Substitutions in a nanobody against a Chloroflexota glycogen-binding domain protein

The target is an AMP-activated protein kinase glycogen-binding domain-containing protein from Chloroflexota, possibly a single domain of it: MISGTITESDETDEDWKSQTYVVEVREGFQYFFDLTALDGDVVGVWSPDLGDYIIEVSPSVTTRSVPYVFSEGGKQELFIQSPAPHVPSPFTFKIWSPR

The starting binder is a 123-residue nanobody (VHH): QVQLVETGGGLVQAGGSLRLSCVASGGTSSIYSIGWFRQAPGKERDFVAGIIFRLDFTYYQDSVKGRFTISRDNAKNTVYLQMNSLKPEDTAVYYCKARLLSTGSSGDSGKVWGRGTLVTVSS

A model of the two together, with the target as the first chain:
Amino acid sequence: MISGTITESDETDEDWKSQTYVVEVREGFQYFFDLTALDGDVVGVWSPDLGDYIIEVSPSVTTRSVPYVFSEGGKQELFIQSPAPHVPSPFTFKIWSPR
Amino acid sequence: QVQLVETGGGLVQAGGSLRLSCVASGGTSSIYSIGWFRQAPGKERDFVAGIIFRLDFTYYQDSVKGRFTISRDNAKNTVYLQMNSLKPEDTAVYYCKARLLSTGSSGDSGKVWGRGTLVTVSS
Repeated sequence: MISGTITESDETDEDWKSQTYVVEVREGFQYFFDLTALDGDVVGVWSPDLGDYIIEVSPSVTTRSVPYVFSEGGKQELFIQSPAPHVPSPFTFKIWSPR
Repeated sequence: QVQLVETGGGLVQAGGSLRLSCVASGGTSSIYSIGWFRQAPGKERDFVAGIIFRLDFTYYQDSVKGRFTISRDNAKNTVYLQMNSLKPEDTAVYYCKARLLSTGSSGDSGKVWGRGTLVTVSS
């Protein structure tokens, strides 16, 4: 489990802030992504593997768990992001496999 | 390719209202969010308001909360900024920006800016 806070010093562009995490994954394995926005902000985990957010939370749904299978194994970059006006945006984040 | 065009700028007296439009064309299904920004002469470009389409979520800079409203008309591929209770401090060139989803290649999301529309609020 990773706990973190997206801050003003994190950078993506003028209205979005981002932190980068690297995880080691196995191709074809089903993982679960657990994400919670501790202050009820919008937080999402973007993946280059998908070209989209694997998981997002918002004030209406502040905690989620979703399954995901990576198309390639090895090191994967994940970008945890939030809209800039809502920083600091504290979150908890976990990737796990039921094995 | 996604293109954005802003309209609706003009001259208005303090206390008045204007509605800006951001009309999107080309590949619009890839748009994740639209944001409004403004740049006053000699100032850096500042965020004003944004809308995330998939979450149906709007967010605002504190200085405009309660006065400005961002909304969307999906049928017209248009995002609006309704600006009420305008102040001289709101004078700026207003830009819309789209944040795009990738179409299946690895990489970061793209972004597209409009060309801007001038809003002048006189006292």

The site has two acidic patches, D13, E14 and D15 in one and D52 and E56 in the other, along with the aromatic W16 and Y53 and a largely nonpolar surface formed by V42, P59, P83, P85 and H86. The nanobody meets it with all three CDRs and some framework, including F37 and F47. Numbering runs sequentially along each chain and follows no antibody scheme. The structures and every shift in binding are computed, and none has been checked by experiment. All substitutions are in the binder, and each round is compared with the reference, the best design up to that point.

The first round pairs L55R in CDR2 with K111Y in CDR3. L55 rests against the target's V42 and E56, while K111 only grazes D13 and E14. Predicted affinity falls sharply relative to the starting design. The variant cannot be placed on the target with any confidence, so there are no new contacts to read. A charge may be unwelcome beside V42, but either substitution could be responsible.

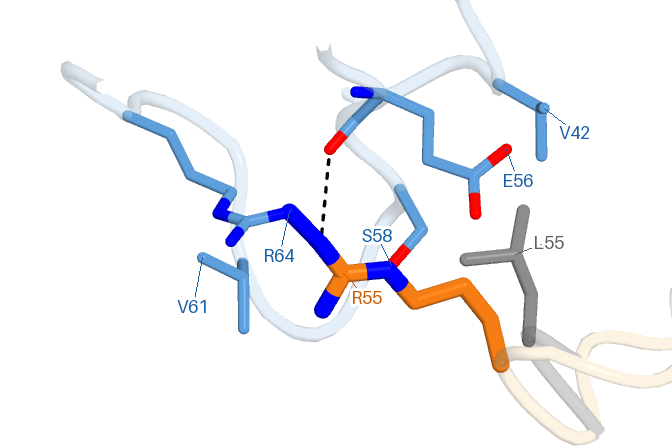
L55R is shown near the target's V42, E56 and S58, with the old side chain in gray, the new one in orange and target residues in blue. The close-ups each come from a single predicted structure, whose polar contacts are dashed; the discussion ignores those that don't recur across predictions.

Next is Y32F in CDR1, where the tyrosine lies against the target's W16, Y53 and E56 and hydrogen bonds to E56. The variant is expected to lose affinity. Phenylalanine keeps the contacts with W16 and Y53 but lets go of E56, which suggests that an aromatic ring in this spot depends partly on the hydroxyl for its value.

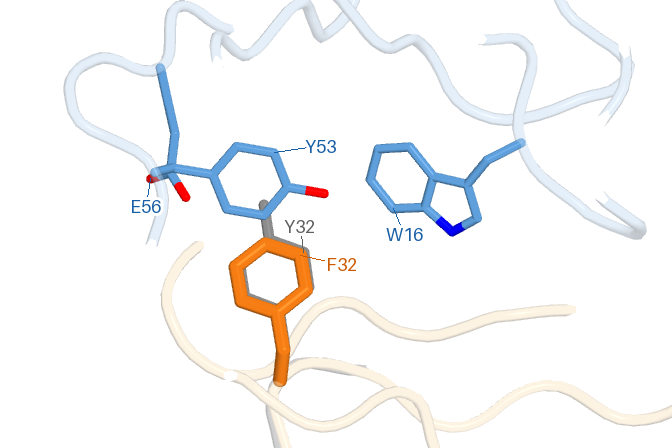
Y32F is shown with the target's W16, Y53 and E56.

Round three combines Y32L, at that same tyrosine, with K97R in CDR3, where the lysine forms salt bridges to the target's D13, E14 and D15. As modeled, the pair appears to enhance binding, and it becomes the reference. L32 leaves the tyrosine's partners for the target's W46, and R97 pairs with E14 and D15. Elsewhere the binder's L55, Y59 and K111 gain contacts with S58, D15 and E14 respectively, while its R99 loses a hydrogen bond to Q81. The bond from position 32 to E56 is thus dispensable in this setting, perhaps because the interface settles a little differently. Neither substitution can be credited alone.

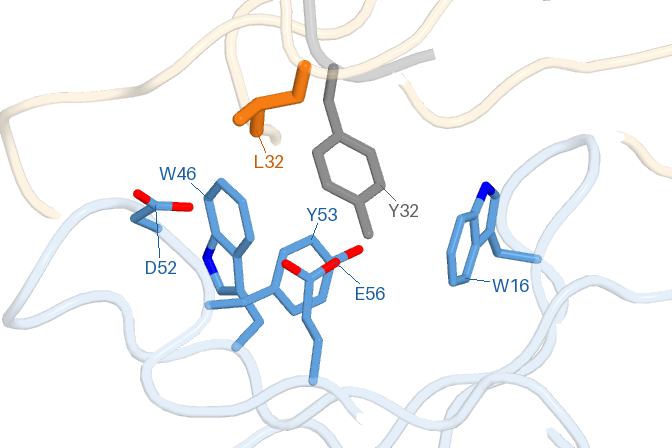
Y32L is shown among the target's W16, W46, Y53 and E56.

Round four makes F57D in CDR2, replacing a ring that sits against the target's V42, P59 and H86. Computed affinity drops steeply, and no reliable binding geometry emerges. The likely reason is that aspartate cannot cover this nonpolar patch and also brings negative charge to an already acidic site.

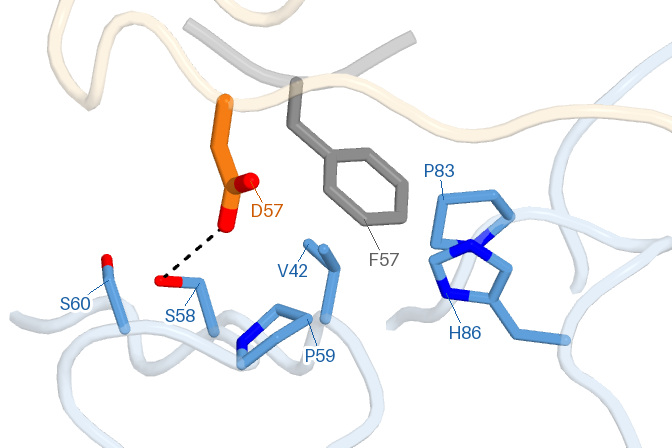
F57D is shown beside the target's V42, P59 and H86.

Y59L in CDR2 comes next, with L100E in CDR3. Y59 hydrogen bonds to the target's D15 and W16 and lies against D15, P83, P85 and H86, whereas L100 just brushes W46. This variant is predicted to lose a great deal of affinity, and its position on the target is uncertain. The tyrosine has more to lose, though the added acid could also contribute.

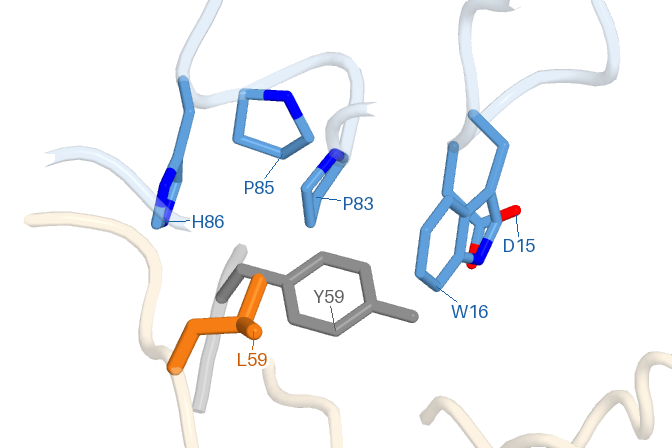
Y59L is shown with the target's D15, W16, P83, P85 and H86.

Round six joins R54T in CDR2 to L101H in CDR3. R54 forms salt bridges with the target's D52 and E56, and L101 leans on D52. In the model, the combination appears to impair binding. T54 manages a hydrogen bond to E56, and H101 hardly reaches G51 and D52. The binder's R99 turns from Y53 toward D13 and E14, and its S109 comes off W46. The new salt bridges from R99 apparently do not repay what is lost around D52, E56 and W46.

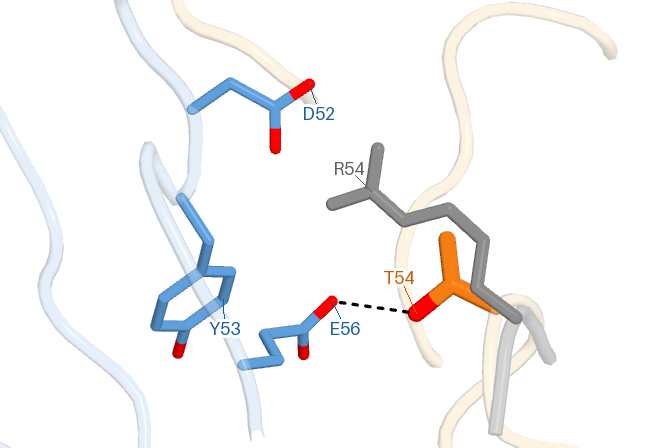
R54T is shown beside the target's D52, Y53 and E56.

Round seven changes two CDR2 residues, with L55M and F57L. L55 now touches the target's V42, E56 and S58, and F57 covers V42, P59 and H86. Predicted affinity decreases greatly. Methionine keeps the same partners, but L57 reaches only V42. The binder's L32 and S109 also lose W46, and its R99 trades Y53 for D13. The contacts point toward position 57, where leucine seems too small to replace the ring, although F57L is not tested alone.

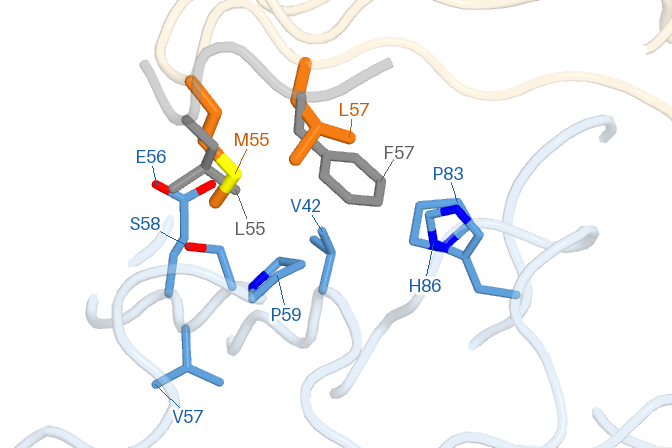
L55M and F57L are shown with the target's V42, E56, S58, P59 and H86.

Round eight tries R97K with L101P. R97 pairs with the target's E14 and D15, and L101 rests on D52. The variant is expected to keep about the affinity of the reference, which stays in place. K97 bridges only to D15, and P101 makes glancing contacts. The binder's Y59 loses H86 and its K111 loses E14, while its R99, S102 and G107 pick up Q81, G51 and W46 respectively. Gains and losses plausibly cancel, and either basic residue seems workable at 97.

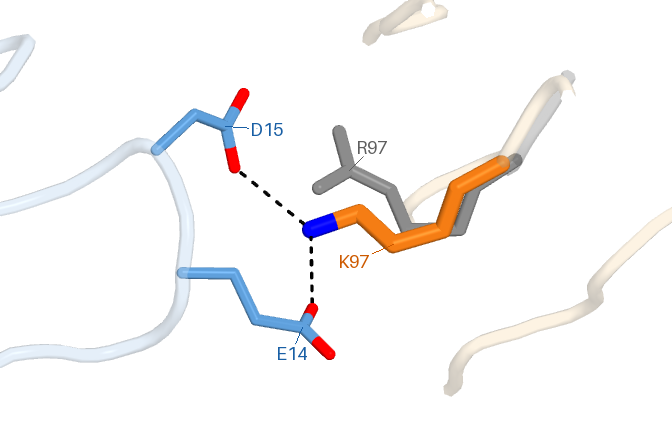
R97K is shown next to the target's E14 and D15.

Y59Q follows by itself, replacing the tyrosine that bonds to the target's D15 and W16 and lies along P83, P85 and H86. Modeling indicates that it severely impairs binding, and it leaves no dependable complex to inspect. Glutamine can form hydrogen bonds, so polarity alone seems insufficient without the tyrosine's reach and the flat face it offers the prolines.

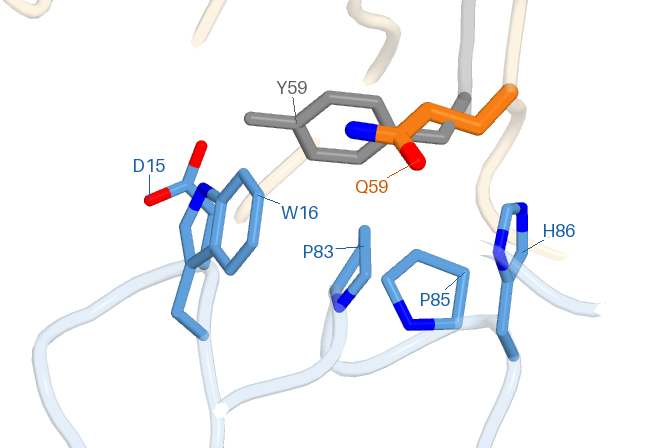
Y59Q is shown among the target's D15, W16, P83, P85 and H86.

Round ten makes R99Y in CDR3. The arginine lies against the target's W16 and hydrogen bonds to Y53. Computed affinity falls far below that of the reference, with no well-defined docking. Arginine against tryptophan can make a cation–π interaction, and the acidic D13 and E14 are close by, so a neutral ring probably forfeits both attractions.

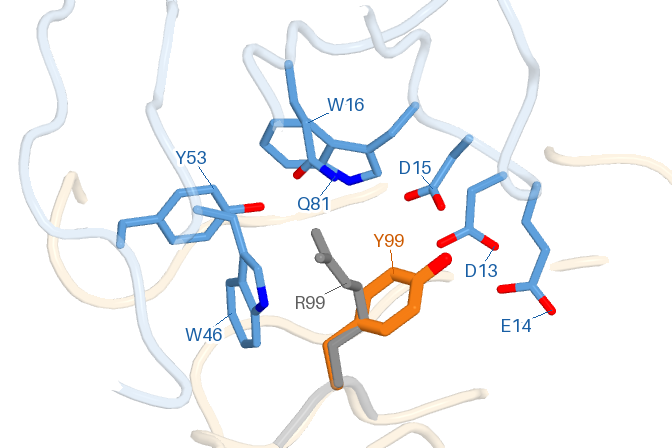
R99Y is overlaid on the earlier design's pose, near the target's D13, E14, W16 and Y53.

Round eleven combines R54L and Y59F. R54 supplies the salt bridges to the target's D52 and E56, and Y59 the hydrogen bonds to D15 and W16. The variant is predicted to lose much of its affinity, and its placement is unreliable. Both substitutions strip a polar group from a residue with polar partners, and their effects cannot be separated.

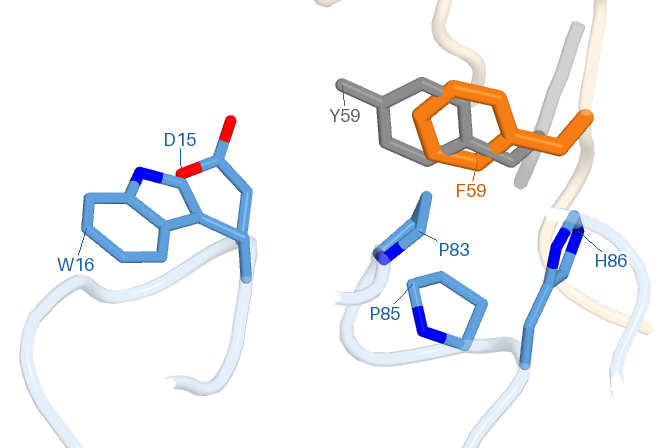
Y59F is shown with the target's D15, W16, P83, P85 and H86.

Round twelve pairs Y59F with F57S. In the reference both rings touch the target's H86, with F57 extending to V42 and P59, and Y59 to P83, P85, D15 and W16. The modeled pair appears to weaken binding drastically, and no trustworthy arrangement is found. Losing the ring at 57 could be enough to explain this, so the worth of the Y59 hydroxyl remains open.

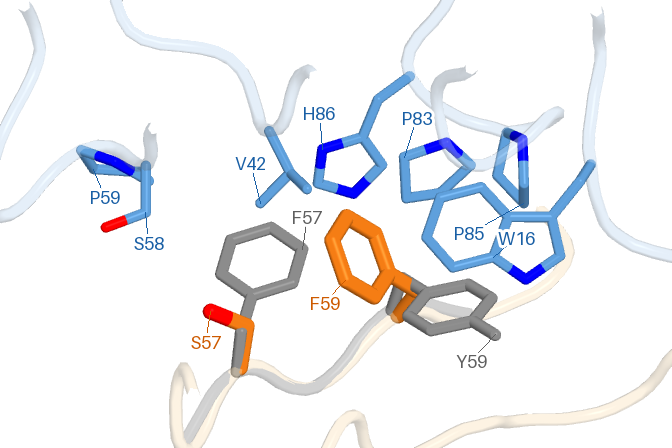
F57S and Y59F are overlaid on the earlier design's pose, near the target's W16, V42, P59, P85 and H86.

Next come L55I and Y59R. L55 contacts the target's V42, E56 and S58, and Y59 spans the surface from D15 and W16 to P85 and H86. Predicted affinity declines steeply, and the model cannot settle on a complex. Isoleucine is the milder change chemically, so suspicion falls on the arginine, without proof from this pair.

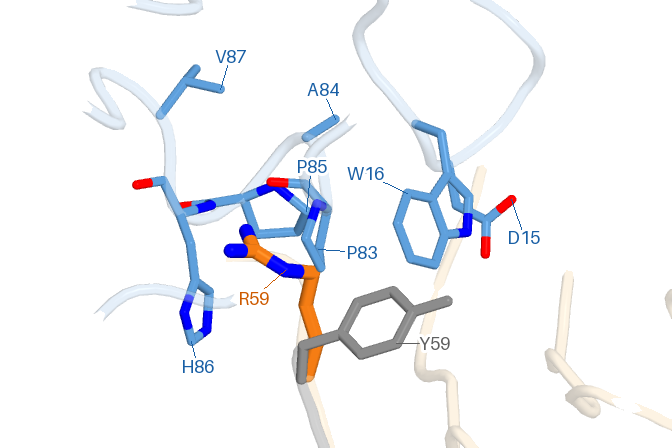
Y59R is overlaid on the earlier design's pose, beside the target's D15, W16, P83, P85 and H86.

Round fourteen tests R54Y alone, at the arginine that bridges the target's D52 and E56. The variant is expected to suffer a large loss of affinity, and it has no convincing bound position. Tyrosine is bulky and can donate a hydrogen bond, but it cannot balance the carboxylates. A need for positive charge here would also fit the variants carrying threonine and leucine.

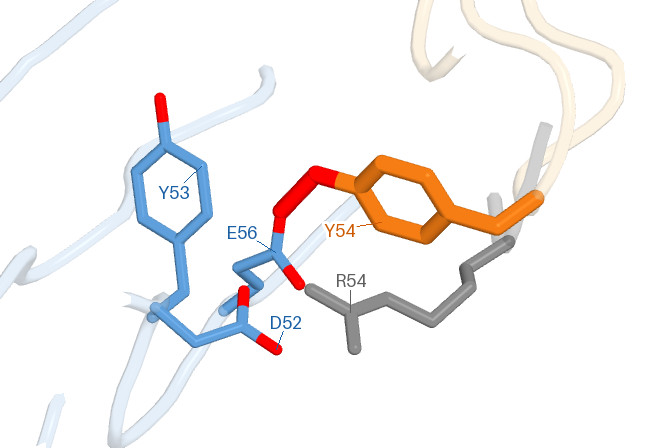
R54Y is shown with the target's D52, Y53 and E56.

Round fifteen introduces S33R in CDR1 and S105R in CDR3. S33 has no lasting contact with the target, and S105 only skims its P48. In the model the two appear to enhance binding, and both are carried forward. R33 lies against the target's W16 and takes over the hydrogen bond to Y53 from the binder's R99, which now forms a salt bridge with D13. The binder's Y59 and S102 gain packing against W16 and G51 respectively. R105 finds no stable partner, so the contacts favor R33 as the explanation, though both add charge complementary to the target.

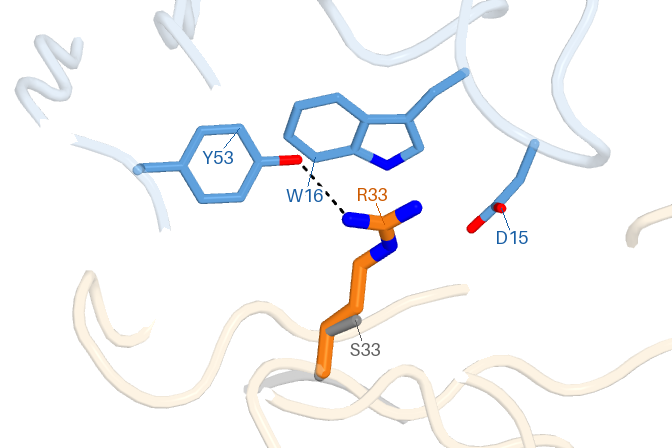
S33R is shown beside the target's D15, W16 and Y53.

On this new reference, round sixteen makes Y59R alone. The tyrosine hydrogen bonds to the target's D15 and W16 and packs against both, as well as P83, P85 and H86. Computed affinity decreases sharply, and the complex is too uncertain to interpret. Arginine at 59 is therefore enough to do the damage. Even beside the acidic D15, the tyrosine's shape seems to matter more than a favorable charge.

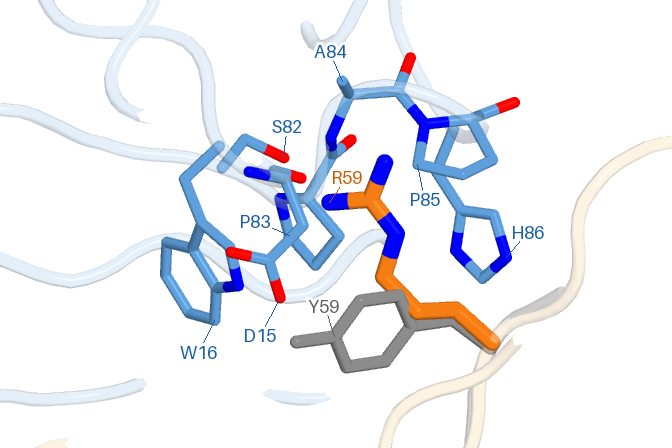
Y59R is overlaid on the earlier design's pose, among the target's D15, W16, P83, P85 and H86.

Round seventeen makes G107R, at a CDR3 glycine with no consistent target contact. The variant is predicted to hold roughly the affinity of the reference, and it is not retained. R107 merely grazes the target's F79, suggesting that extra positive charge buys little without a suitable partner.

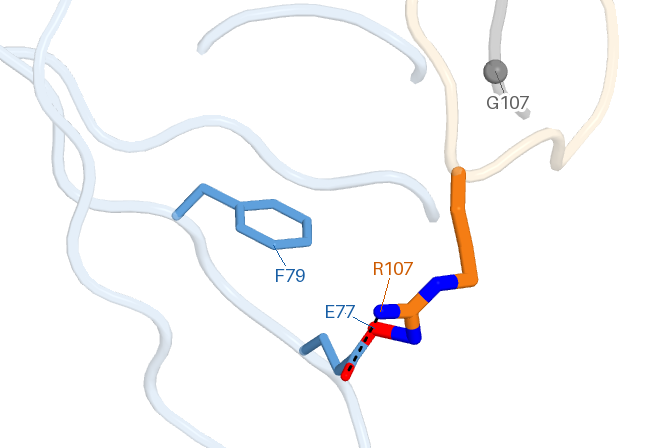
G107R is shown near the target's E77 and F79, with the old binder overlaid on the new pose.

Round eighteen makes D108G next door, where the aspartate likewise has no regular partner on the target. As modeled, it appears to strengthen binding, and the variant becomes the reference. G108 itself only brushes the target's W46, but the binder's R105 now packs against D49 and forms a salt bridge with it, while its L55 loses touch with E56. The benefit is probably indirect: removing an acid may ease repulsion from the target, and glycine may let the loop bring R105 into place.

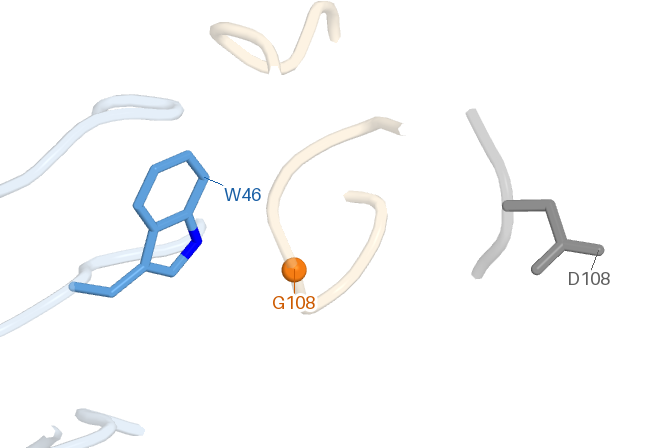
D108G is shown near the target's W46, with the old binder overlaid on the new pose.

Round nineteen combines S102L and R105L in CDR3. S102 nestles against the target's W46 and G51, with a hydrogen bond between its backbone and that of G51. R105 lies along the target's P48 and D49, forms salt bridges with D49 and E72, and hydrogen bonds to Q76. Predicted affinity decreases. L102 keeps the backbone bond but loses the packing, and L105 holds on to nothing. The lost salt bridges are a likely cause, though leucine may also fit poorly at 102.

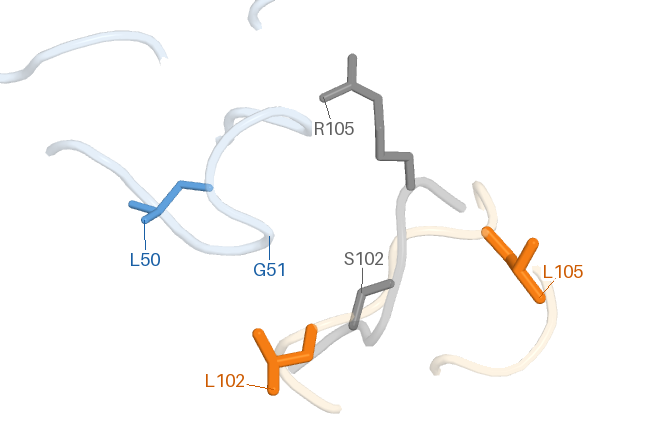
S102L and R105L are shown near the target's L50 and G51, with the old binder overlaid on the new pose.

The best design is the one from round eighteen, which carries Y32L, S33R, K97R, S105R and D108G and is predicted to bind far better than the starting nanobody: QVQLVETGGGLVQAGGSLRLSCVASGGTSSILRIGWFRQAPGKERDFVAGIIFRLDFTYYQDSVKGRFTISRDNAKNTVYLQMNSLKPEDTAVYYCRARLLSTGRSGGSGKVWGRGTLVTVSS

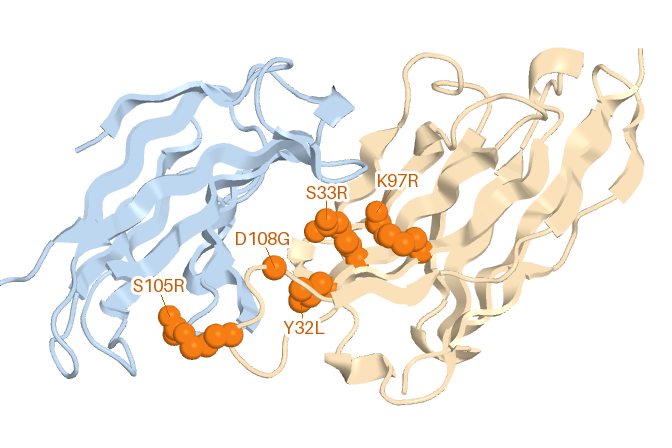
The whole final complex is shown with the target in pale blue, the binder in pale orange and the side chains that differ from the start as orange spheres.

Against this target, the predictions favor aromatic rings on the proline-rich surface and basic side chains placed at the acidic patches. In the binder's CDR2, that means phenylalanine at 57 over the target's V42, P59 and H86, tyrosine at 59 reaching from P83 and P85 to D15 and W16, and arginine at 54 between D52 and E56. In CDR3 it means arginine at 99 and a basic residue at 97, facing the target's D13 to D15. Single substitutions support the importance of 54, 57, 59 and 99. The binder's F37, F47 and I52 add packing but are never varied.

Around that core, the predictions favor leucine at 32 against the target's W46, arginine at 33 against W16 and Y53, and arginine at 105 reaching D49 and E72, although each arrives as half of a pair. Glycine is preferred to aspartate at 108, and leucine at 55 and serine at 102 are reasonable to keep. What they disfavor is shrinking or charging the rings at 57 and 59, or neutralizing the arginines at 54 and 99. Added positive charge looks most useful where it meets an acidic or aromatic partner without displacing one of those rings.